# A Nanobody on the Helix and Loops of a Phage ASCH Domain Protein

## The surface covered

The surface that the binder covered was built from one helix, the loop that follows it, and a separate patch of loop near the end of the chain. The helix offered small and oily side chains, the loop after it an acidic one, and the far patch aromatic rings and a proline. The target was an ASCH domain-containing protein from the tailed bacteriophages (unclassified Caudoviricetes).

Target sequence: MLYNFKAQFVPAIRSGDKRQTIRAPRKSRHVRPGETVHIYTGPRFQPKKVGEAPCIEVVTIQLNLNDRTIQAHTEDESGAVLQVWTRCGAIEGQHPDRLAQADGFKDWEEMRSWFAQTHGPAGEFRGVLIKWDYGRFYPA

The binder was a nanobody, a single antibody domain with three variable loops (CDR1 to CDR3), numbered here sequentially along the chain.

Starting binder sequence: DVQLQESGGGLVQAGGSLRLSCAASGSISSIYAMGWWRQAPGKEREFVARINKYGDILLADSVKGRFTISIDSAENTLALQMNRLKPEDTAVYYCFAADYGMYWGQGTQVTVSS

In the starting model, Tyr32 of CDR1 lay on the target's Pro11, Ala12, Ser15 and Asp17. Arg50 and Asn52 of CDR2 also reached Asp17, while CDR3 ran along the helix and the framework residues Trp37 and Phe47 met the target's Tyr134. Every structure and every verdict on binding below was computed, and nothing was measured. Each variant was compared with the parent sequence, the best design so far, and replaced it only if ranked ahead of it.

## The third loop against the helix

The first variant joined two CDR3 substitutions, Asp99Lys/Gly101Trp. In the parent sequence, Asp99 lightly touched the target's Val10, Pro11 and Arg14, and Gly101 brushed Arg14. The variant was predicted to bind the target far less tightly than the parent sequence. The model no longer placed it reliably, so no new contacts could be read. Lysine would have brought a positive charge towards Arg14, which may have contributed.

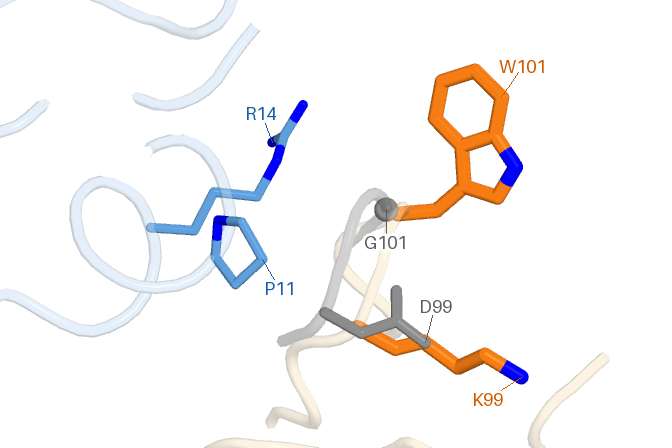
Asp99Lys and Gly101Trp laid onto the earlier design's pose, near target residues Pro11 and Arg14 (old side chains gray, new ones orange, target residues blue). In every panel, a dashed line is a polar contact in that particular model; the description keeps to bonds found in a majority of the models.

Tyr32Gly/Asp99Ile paired CDR1 with CDR3. Tyr32 packed on Pro11, Ala12, Ser15 and Asp17 and hydrogen-bonded to Asp17; Asp99 made only its light contacts. Binding was evaluated for this pair, which was predicted to hurt it severely. No dependable arrangement was found. Glycine has no side chain with which to replace the tyrosine's contacts, a probable part of the loss.

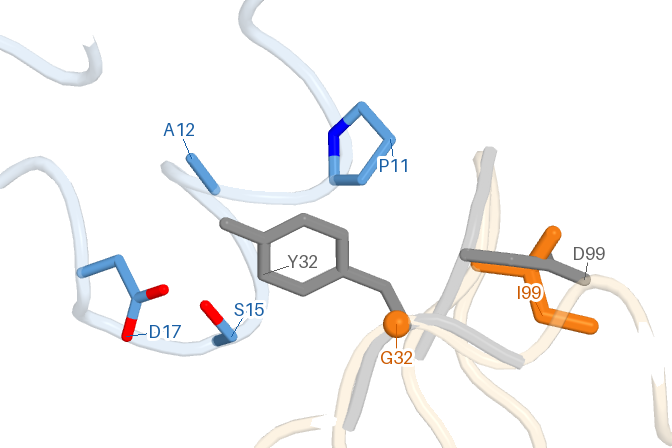
Tyr32Gly and Asp99Ile laid onto the earlier design's pose, near target residues Pro11, Ala12, Ser15 and Asp17.

## The second loop, from Tyr134 to Asp17

Leu58Arg/Phe96Leu changed a CDR2 residue that packed on the target's Tyr134 and a CDR3 residue that grazed Arg14 and Tyr134. Applied to the parent sequence, the pair yielded a much looser binder by prediction. The pose was lost. Arginine put a charge where an oily side chain had been, and leucine removed an aromatic ring; the two effects could not be separated.

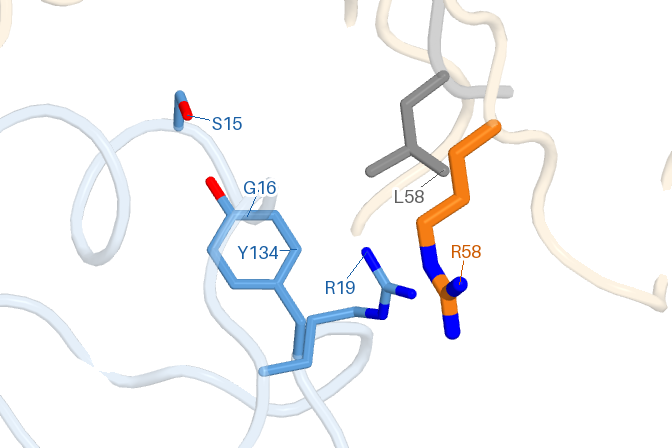
Leu58Arg, with target residues Ser15, Gly16, Arg19 and Tyr134.

Arg50Lys/Asp99Ser followed. Arg50, in CDR2, formed a salt bridge with Asp17 and a hydrogen bond to the backbone of Ser15, and lay close to the like-charged Arg19 of the target. Asp99 touched the helix lightly. As far as predicted binding goes, the pair was beneficial, and it became the new parent sequence. Lys50 kept the salt bridge but not the bond to Ser15, and Ser99 touched the same residues as before. Ala98 now packed on Ser15, while Leu58 lost its packing on Tyr134 and Met102 its packing on Pro139. Relief of the repulsion near Arg19 is a plausible reason, though the contribution of Asp99Ser remained unknown.

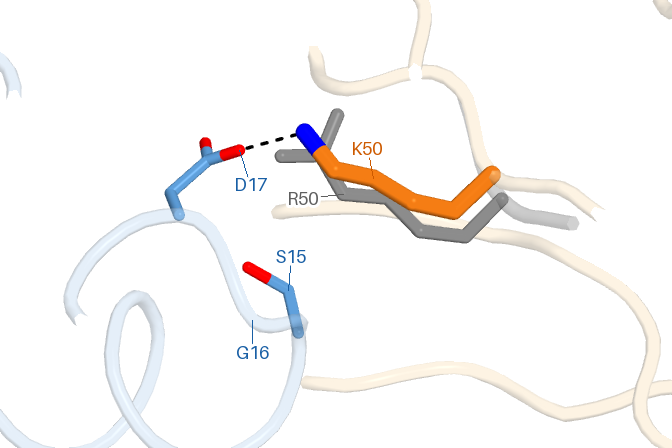
Arg50Lys, with target residues Ser15, Gly16 and Asp17.

Asn52Tyr/Leu58Met altered two CDR2 positions. Asn52 hydrogen-bonded to Asp17, and Leu58 now only grazed Arg19. Should the binder carry this pair, its affinity for the target would be expected to fall steeply. The modelled complex was not trustworthy enough to show new contacts. Tyrosine is much bulkier than asparagine and may not have fitted beside Asp17.

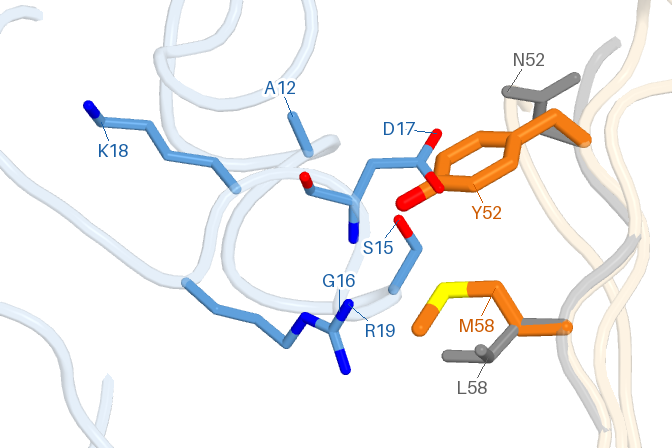
Asn52Tyr and Leu58Met laid onto the earlier design's pose, near target residues Ala12, Ser15, Gly16, Asp17, Lys18 and Arg19.

Asn52Gln/Phe96Leu returned to the same asparagine and its bond to Asp17, together with Phe96, which lightly touched Arg14, Ser15 and Tyr134. The variant was predicted to bind far less tightly than the parent sequence, again without a settled pose. Glutamine keeps the amide but is longer, so length may have mattered; the loss of the Phe96 ring is an equally possible cause.

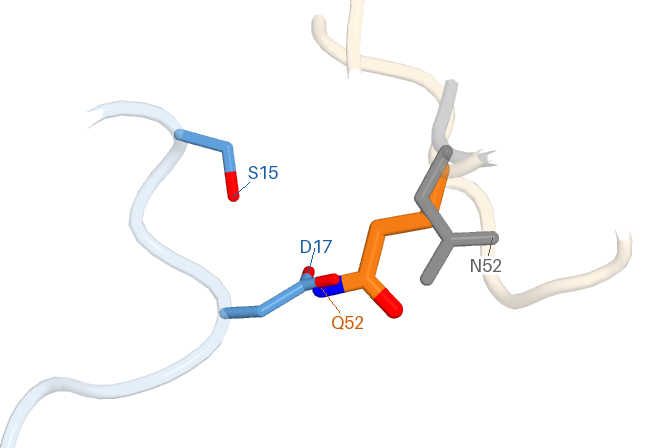
Asn52Gln laid onto the earlier design's pose, near target residues Ser15 and Asp17.

## All three loops around the helix

Tyr32Gln/Ala98Leu changed the CDR1 tyrosine, with its packing and its bond to Asp17, and a small CDR3 residue that packed on Arg14 and Ser15. Binding was evaluated for the pair, which was predicted to hurt it greatly. The binder could not be placed with confidence. Glutamine is polar and lacks a ring to lay on Pro11 and Ala12, a likely weakness.

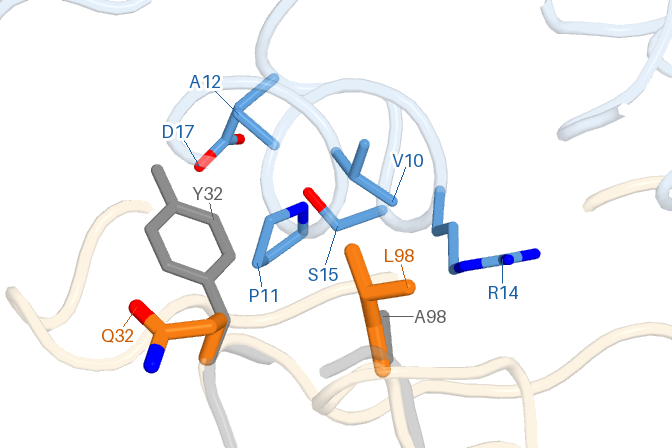
Tyr32Gln and Ala98Leu laid onto the earlier design's pose, near target residues Val10, Pro11, Ala12, Arg14, Ser15 and Asp17.

In Lys50Asn/Ser99Phe, the first residue held the salt bridge with Asp17 and the second lightly touched Val10, Pro11 and Arg14. Applied to the parent sequence, the pair yielded a far looser binder in the predictions, with no reliable pose. Asparagine carries no charge and could not have kept the salt bridge.

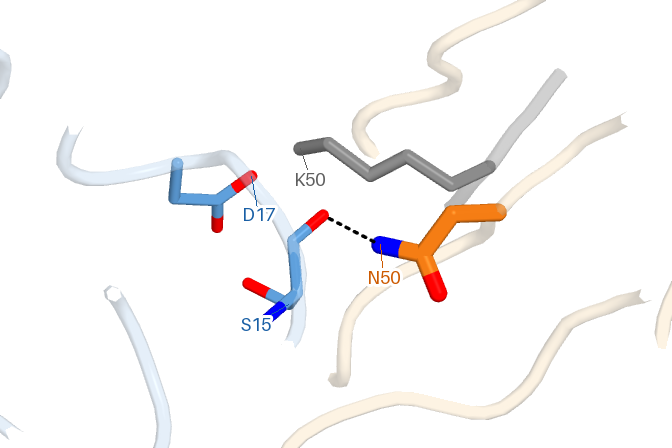
Lys50Asn, with target residues Ser15 and Asp17.

Leu58Gln/Met102Trp combined CDR2 and CDR3. Leu58 made slight contact with Arg19, and Met102 packed on Arg14. As far as predicted binding goes, the pair was strongly detrimental, and the model gave no usable interface. The bulk of tryptophan may have been hard to fit, but nothing showed which substitution did the harm.

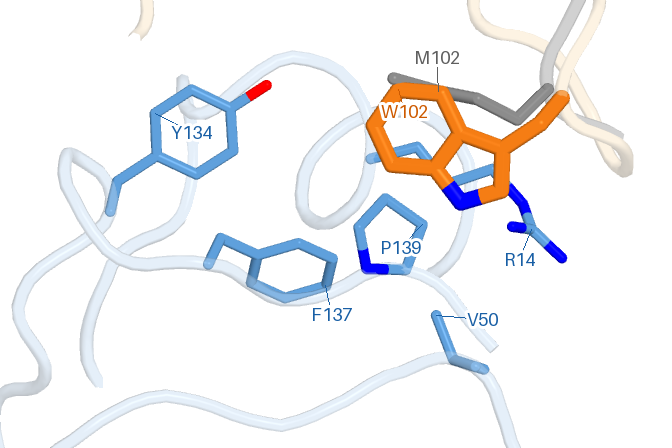
Met102Trp, with target residues Arg14, Val50, Tyr134, Phe137 and Pro139.

Lys50Arg/Ser99Glu again involved the salt bridge to Asp17 and the light CDR3 contact with Val10, Pro11 and Arg14. Should the binder carry this pair, its affinity would be expected to fall, plainly but not drastically. Here the pose held. Arg50 kept the salt bridge, packed on Ser15 and bonded to its backbone, and Glu99 made the same light contacts as the serine. Leu58 regained Tyr134, Ala98 lost Ser15, and Tyr100 moved its packing from Pro11 to Val10. These contacts, richer at position 50, do not explain the decline.

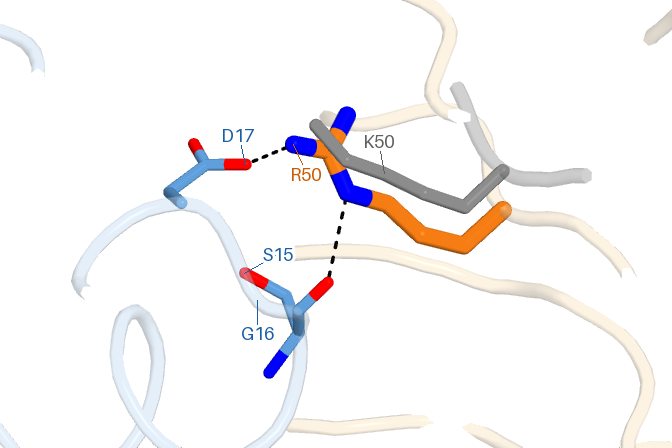
Lys50Arg, with target residues Ser15, Gly16 and Asp17.

Asn52Ala/Tyr100Leu affected the bond to Asp17 and a CDR3 tyrosine that packed on Ala7 and Pro11, its backbone hydrogen-bonded to Arg14. The variant was predicted to bind far less tightly than the parent sequence, and its pose was not dependable. Alanine cannot make the side-chain bond to Asp17, and leucine has no aromatic ring; either loss could have contributed.

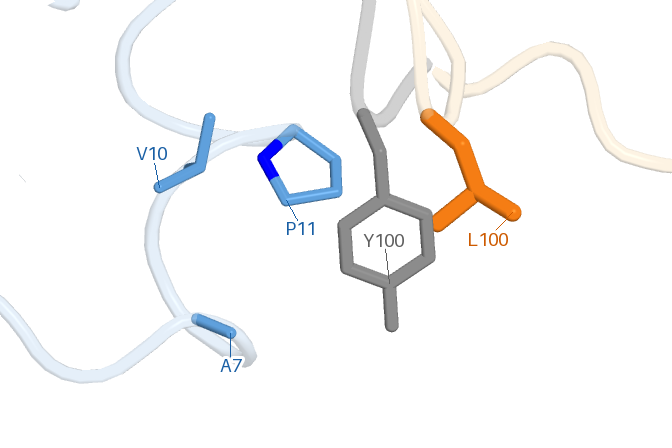
Tyr100Leu, with target residues Ala7, Val10 and Pro11.

Tyr32Asn/Met102Gln replaced the CDR1 tyrosine on Pro11, Ala12, Ser15 and Asp17 and the CDR3 methionine on Arg14. Binding was evaluated for the pair, and a severe loss was predicted, with no convincing placement. Both new side chains are polar, and asparagine is too small to cover what the tyrosine had covered.

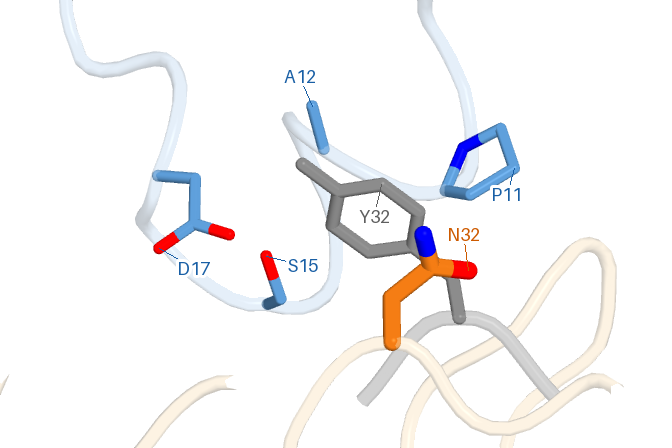
Tyr32Asn, with target residues Pro11, Ala12, Ser15 and Asp17.

Tyr32Trp/Lys50Gln changed that same tyrosine to a larger aromatic residue and the lysine paired with Asp17 to a neutral one. Applied to the parent sequence, the pair yielded a much looser binder by prediction, and the pose dissolved. The lost charge at position 50 is a likely contributor; whether tryptophan was also too large could not be isolated.

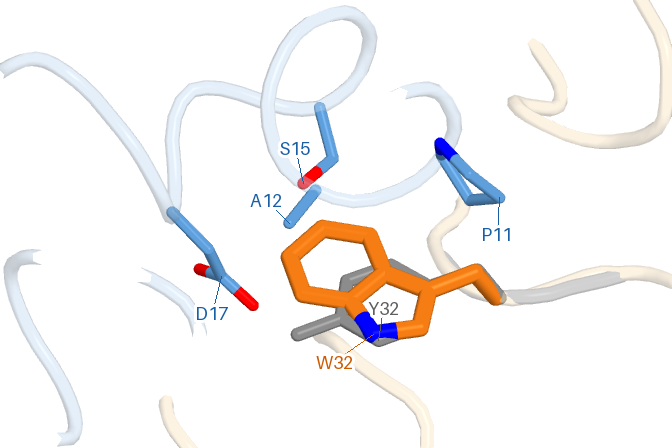
Tyr32Trp laid onto the earlier design's pose, near target residues Pro11, Ala12, Ser15 and Asp17.

## The tip of the second loop

Gly55Arg/Asp56Trp lay at the tip of CDR2, where neither original residue had a steady contact with the target. As far as predicted binding goes, the pair was highly beneficial, and it became the new parent sequence. Trp56 packed on the target's Gln101 and Lys106, and neighbouring Tyr54 also packed on Lys106. Tyr100 gained Val10 and Thr41 and gave up Pro11. Arg55 still had no steady contact. The new aromatic surface at position 56 probably accounts for much of the gain, although the pair was not tested apart.

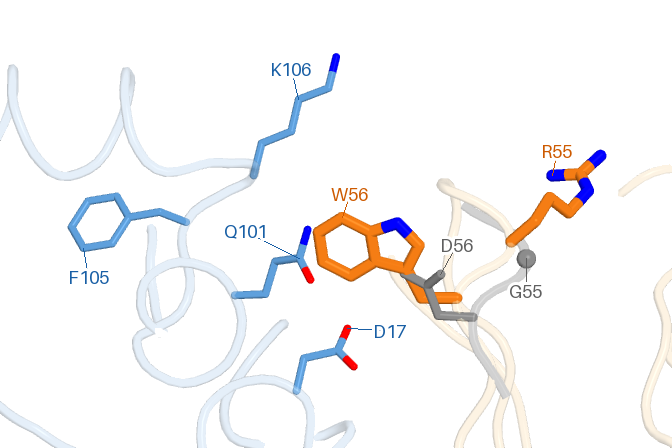
Gly55Arg and Asp56Trp, with target residues Asp17, Gln101, Phe105 and Lys106.

Lys50Tyr/Tyr54Trp changed the partner of Asp17 and the tyrosine that now packed on Lys106. Should the binder carry this pair, its affinity would be expected to drop sharply. No reliable pose emerged. Tyrosine at position 50 cannot supply the positive charge, which probably weighed against the variant.

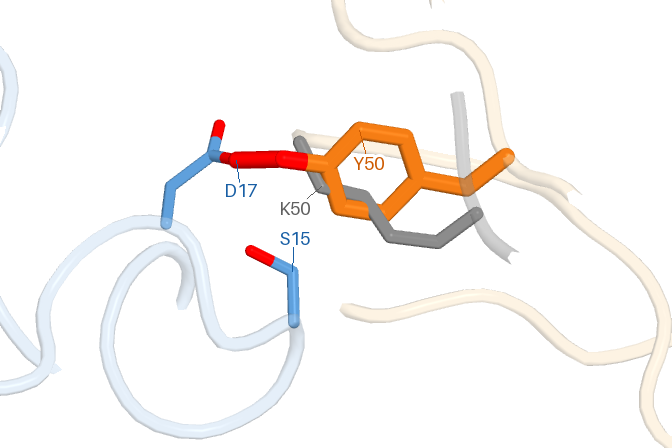
Lys50Tyr, with target residues Ser15 and Asp17.

## The first loop beside the third

Tyr32Phe/Gly101Tyr removed only a hydroxyl from the CDR1 ring, which packed on Pro11, Ala12, Ser15 and Asp17 and bonded to Asp17, and added a ring at a CDR3 position that grazed Arg14. The variant was predicted to bind more tightly than the parent sequence, and it replaced it. Phe32 kept all the packing without the hydrogen bond, and Tyr101 still only grazed Arg14. Elsewhere, Trp37 packed on Phe137, Asn52 on Asp17 and Trp104 on Pro139. The oily ring apparently sufficed at position 32, but the share due to Tyr101 is unknown.

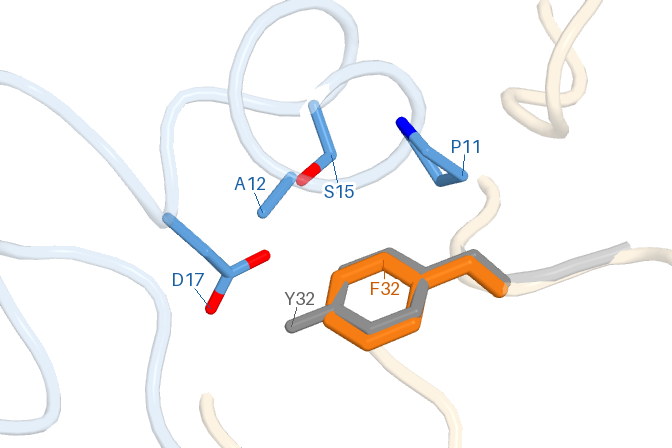
Tyr32Phe, with target residues Pro11, Ala12, Ser15 and Asp17.

This was the best design overall, predicted to bind far more tightly than the starting one. It carried Tyr32Phe, Arg50Lys, Gly55Arg, Asp56Trp, Asp99Ser and Gly101Tyr.

Best binder sequence: DVQLQESGGGLVQAGGSLRLSCAASGSISSIFAMGWWRQAPGKEREFVAKINKYRWILLADSVKGRFTISIDSAENTLALQMNRLKPEDTAVYYCFAASYYMYWGQGTQVTVSS

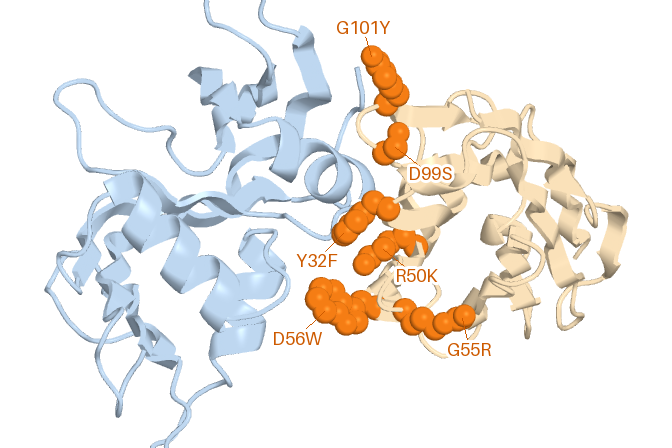
The whole final complex, with the target pale blue, the binder pale orange, and the side chains that differ from the start shown as orange spheres.

## What this target wants from a binder

The predictions favored a flat aromatic ring at position 32, resting on Pro11, Ala12, Ser15 and Asp17. Phenylalanine served without the hydroxyl, whereas glycine, glutamine, asparagine and tryptophan all appeared in variants that failed. At position 50 they favored a positive charge facing Asp17. Lysine ranked ahead of arginine, though position 99 changed each time, and the neutral asparagine, glutamine and tyrosine all accompanied heavy losses.

Asparagine at position 52 was best left alone, since tyrosine, glutamine and alanine each came with a collapse. An aromatic residue at position 56, over Gln101 and Lys106, was the most promising addition, with Tyr54 beside it. Along CDR3, the predictions favored keeping Ala98, Tyr100 and Met102 against the helix, and serine at position 99. Tyrosine was accepted at position 101, where tryptophan had appeared in a failed pair. Leu58 and Phe96 touched the target only lightly in most models, yet every variant that changed them fared badly.

Because all substitutions came in pairs, these preferences are firmest where several different partners gave the same result, as at positions 32, 50 and 52, and more tentative elsewhere. What the predictions advised against was losing the charge opposite Asp17, the ring over Pro11 and Ala12, or the compact asparagine between them.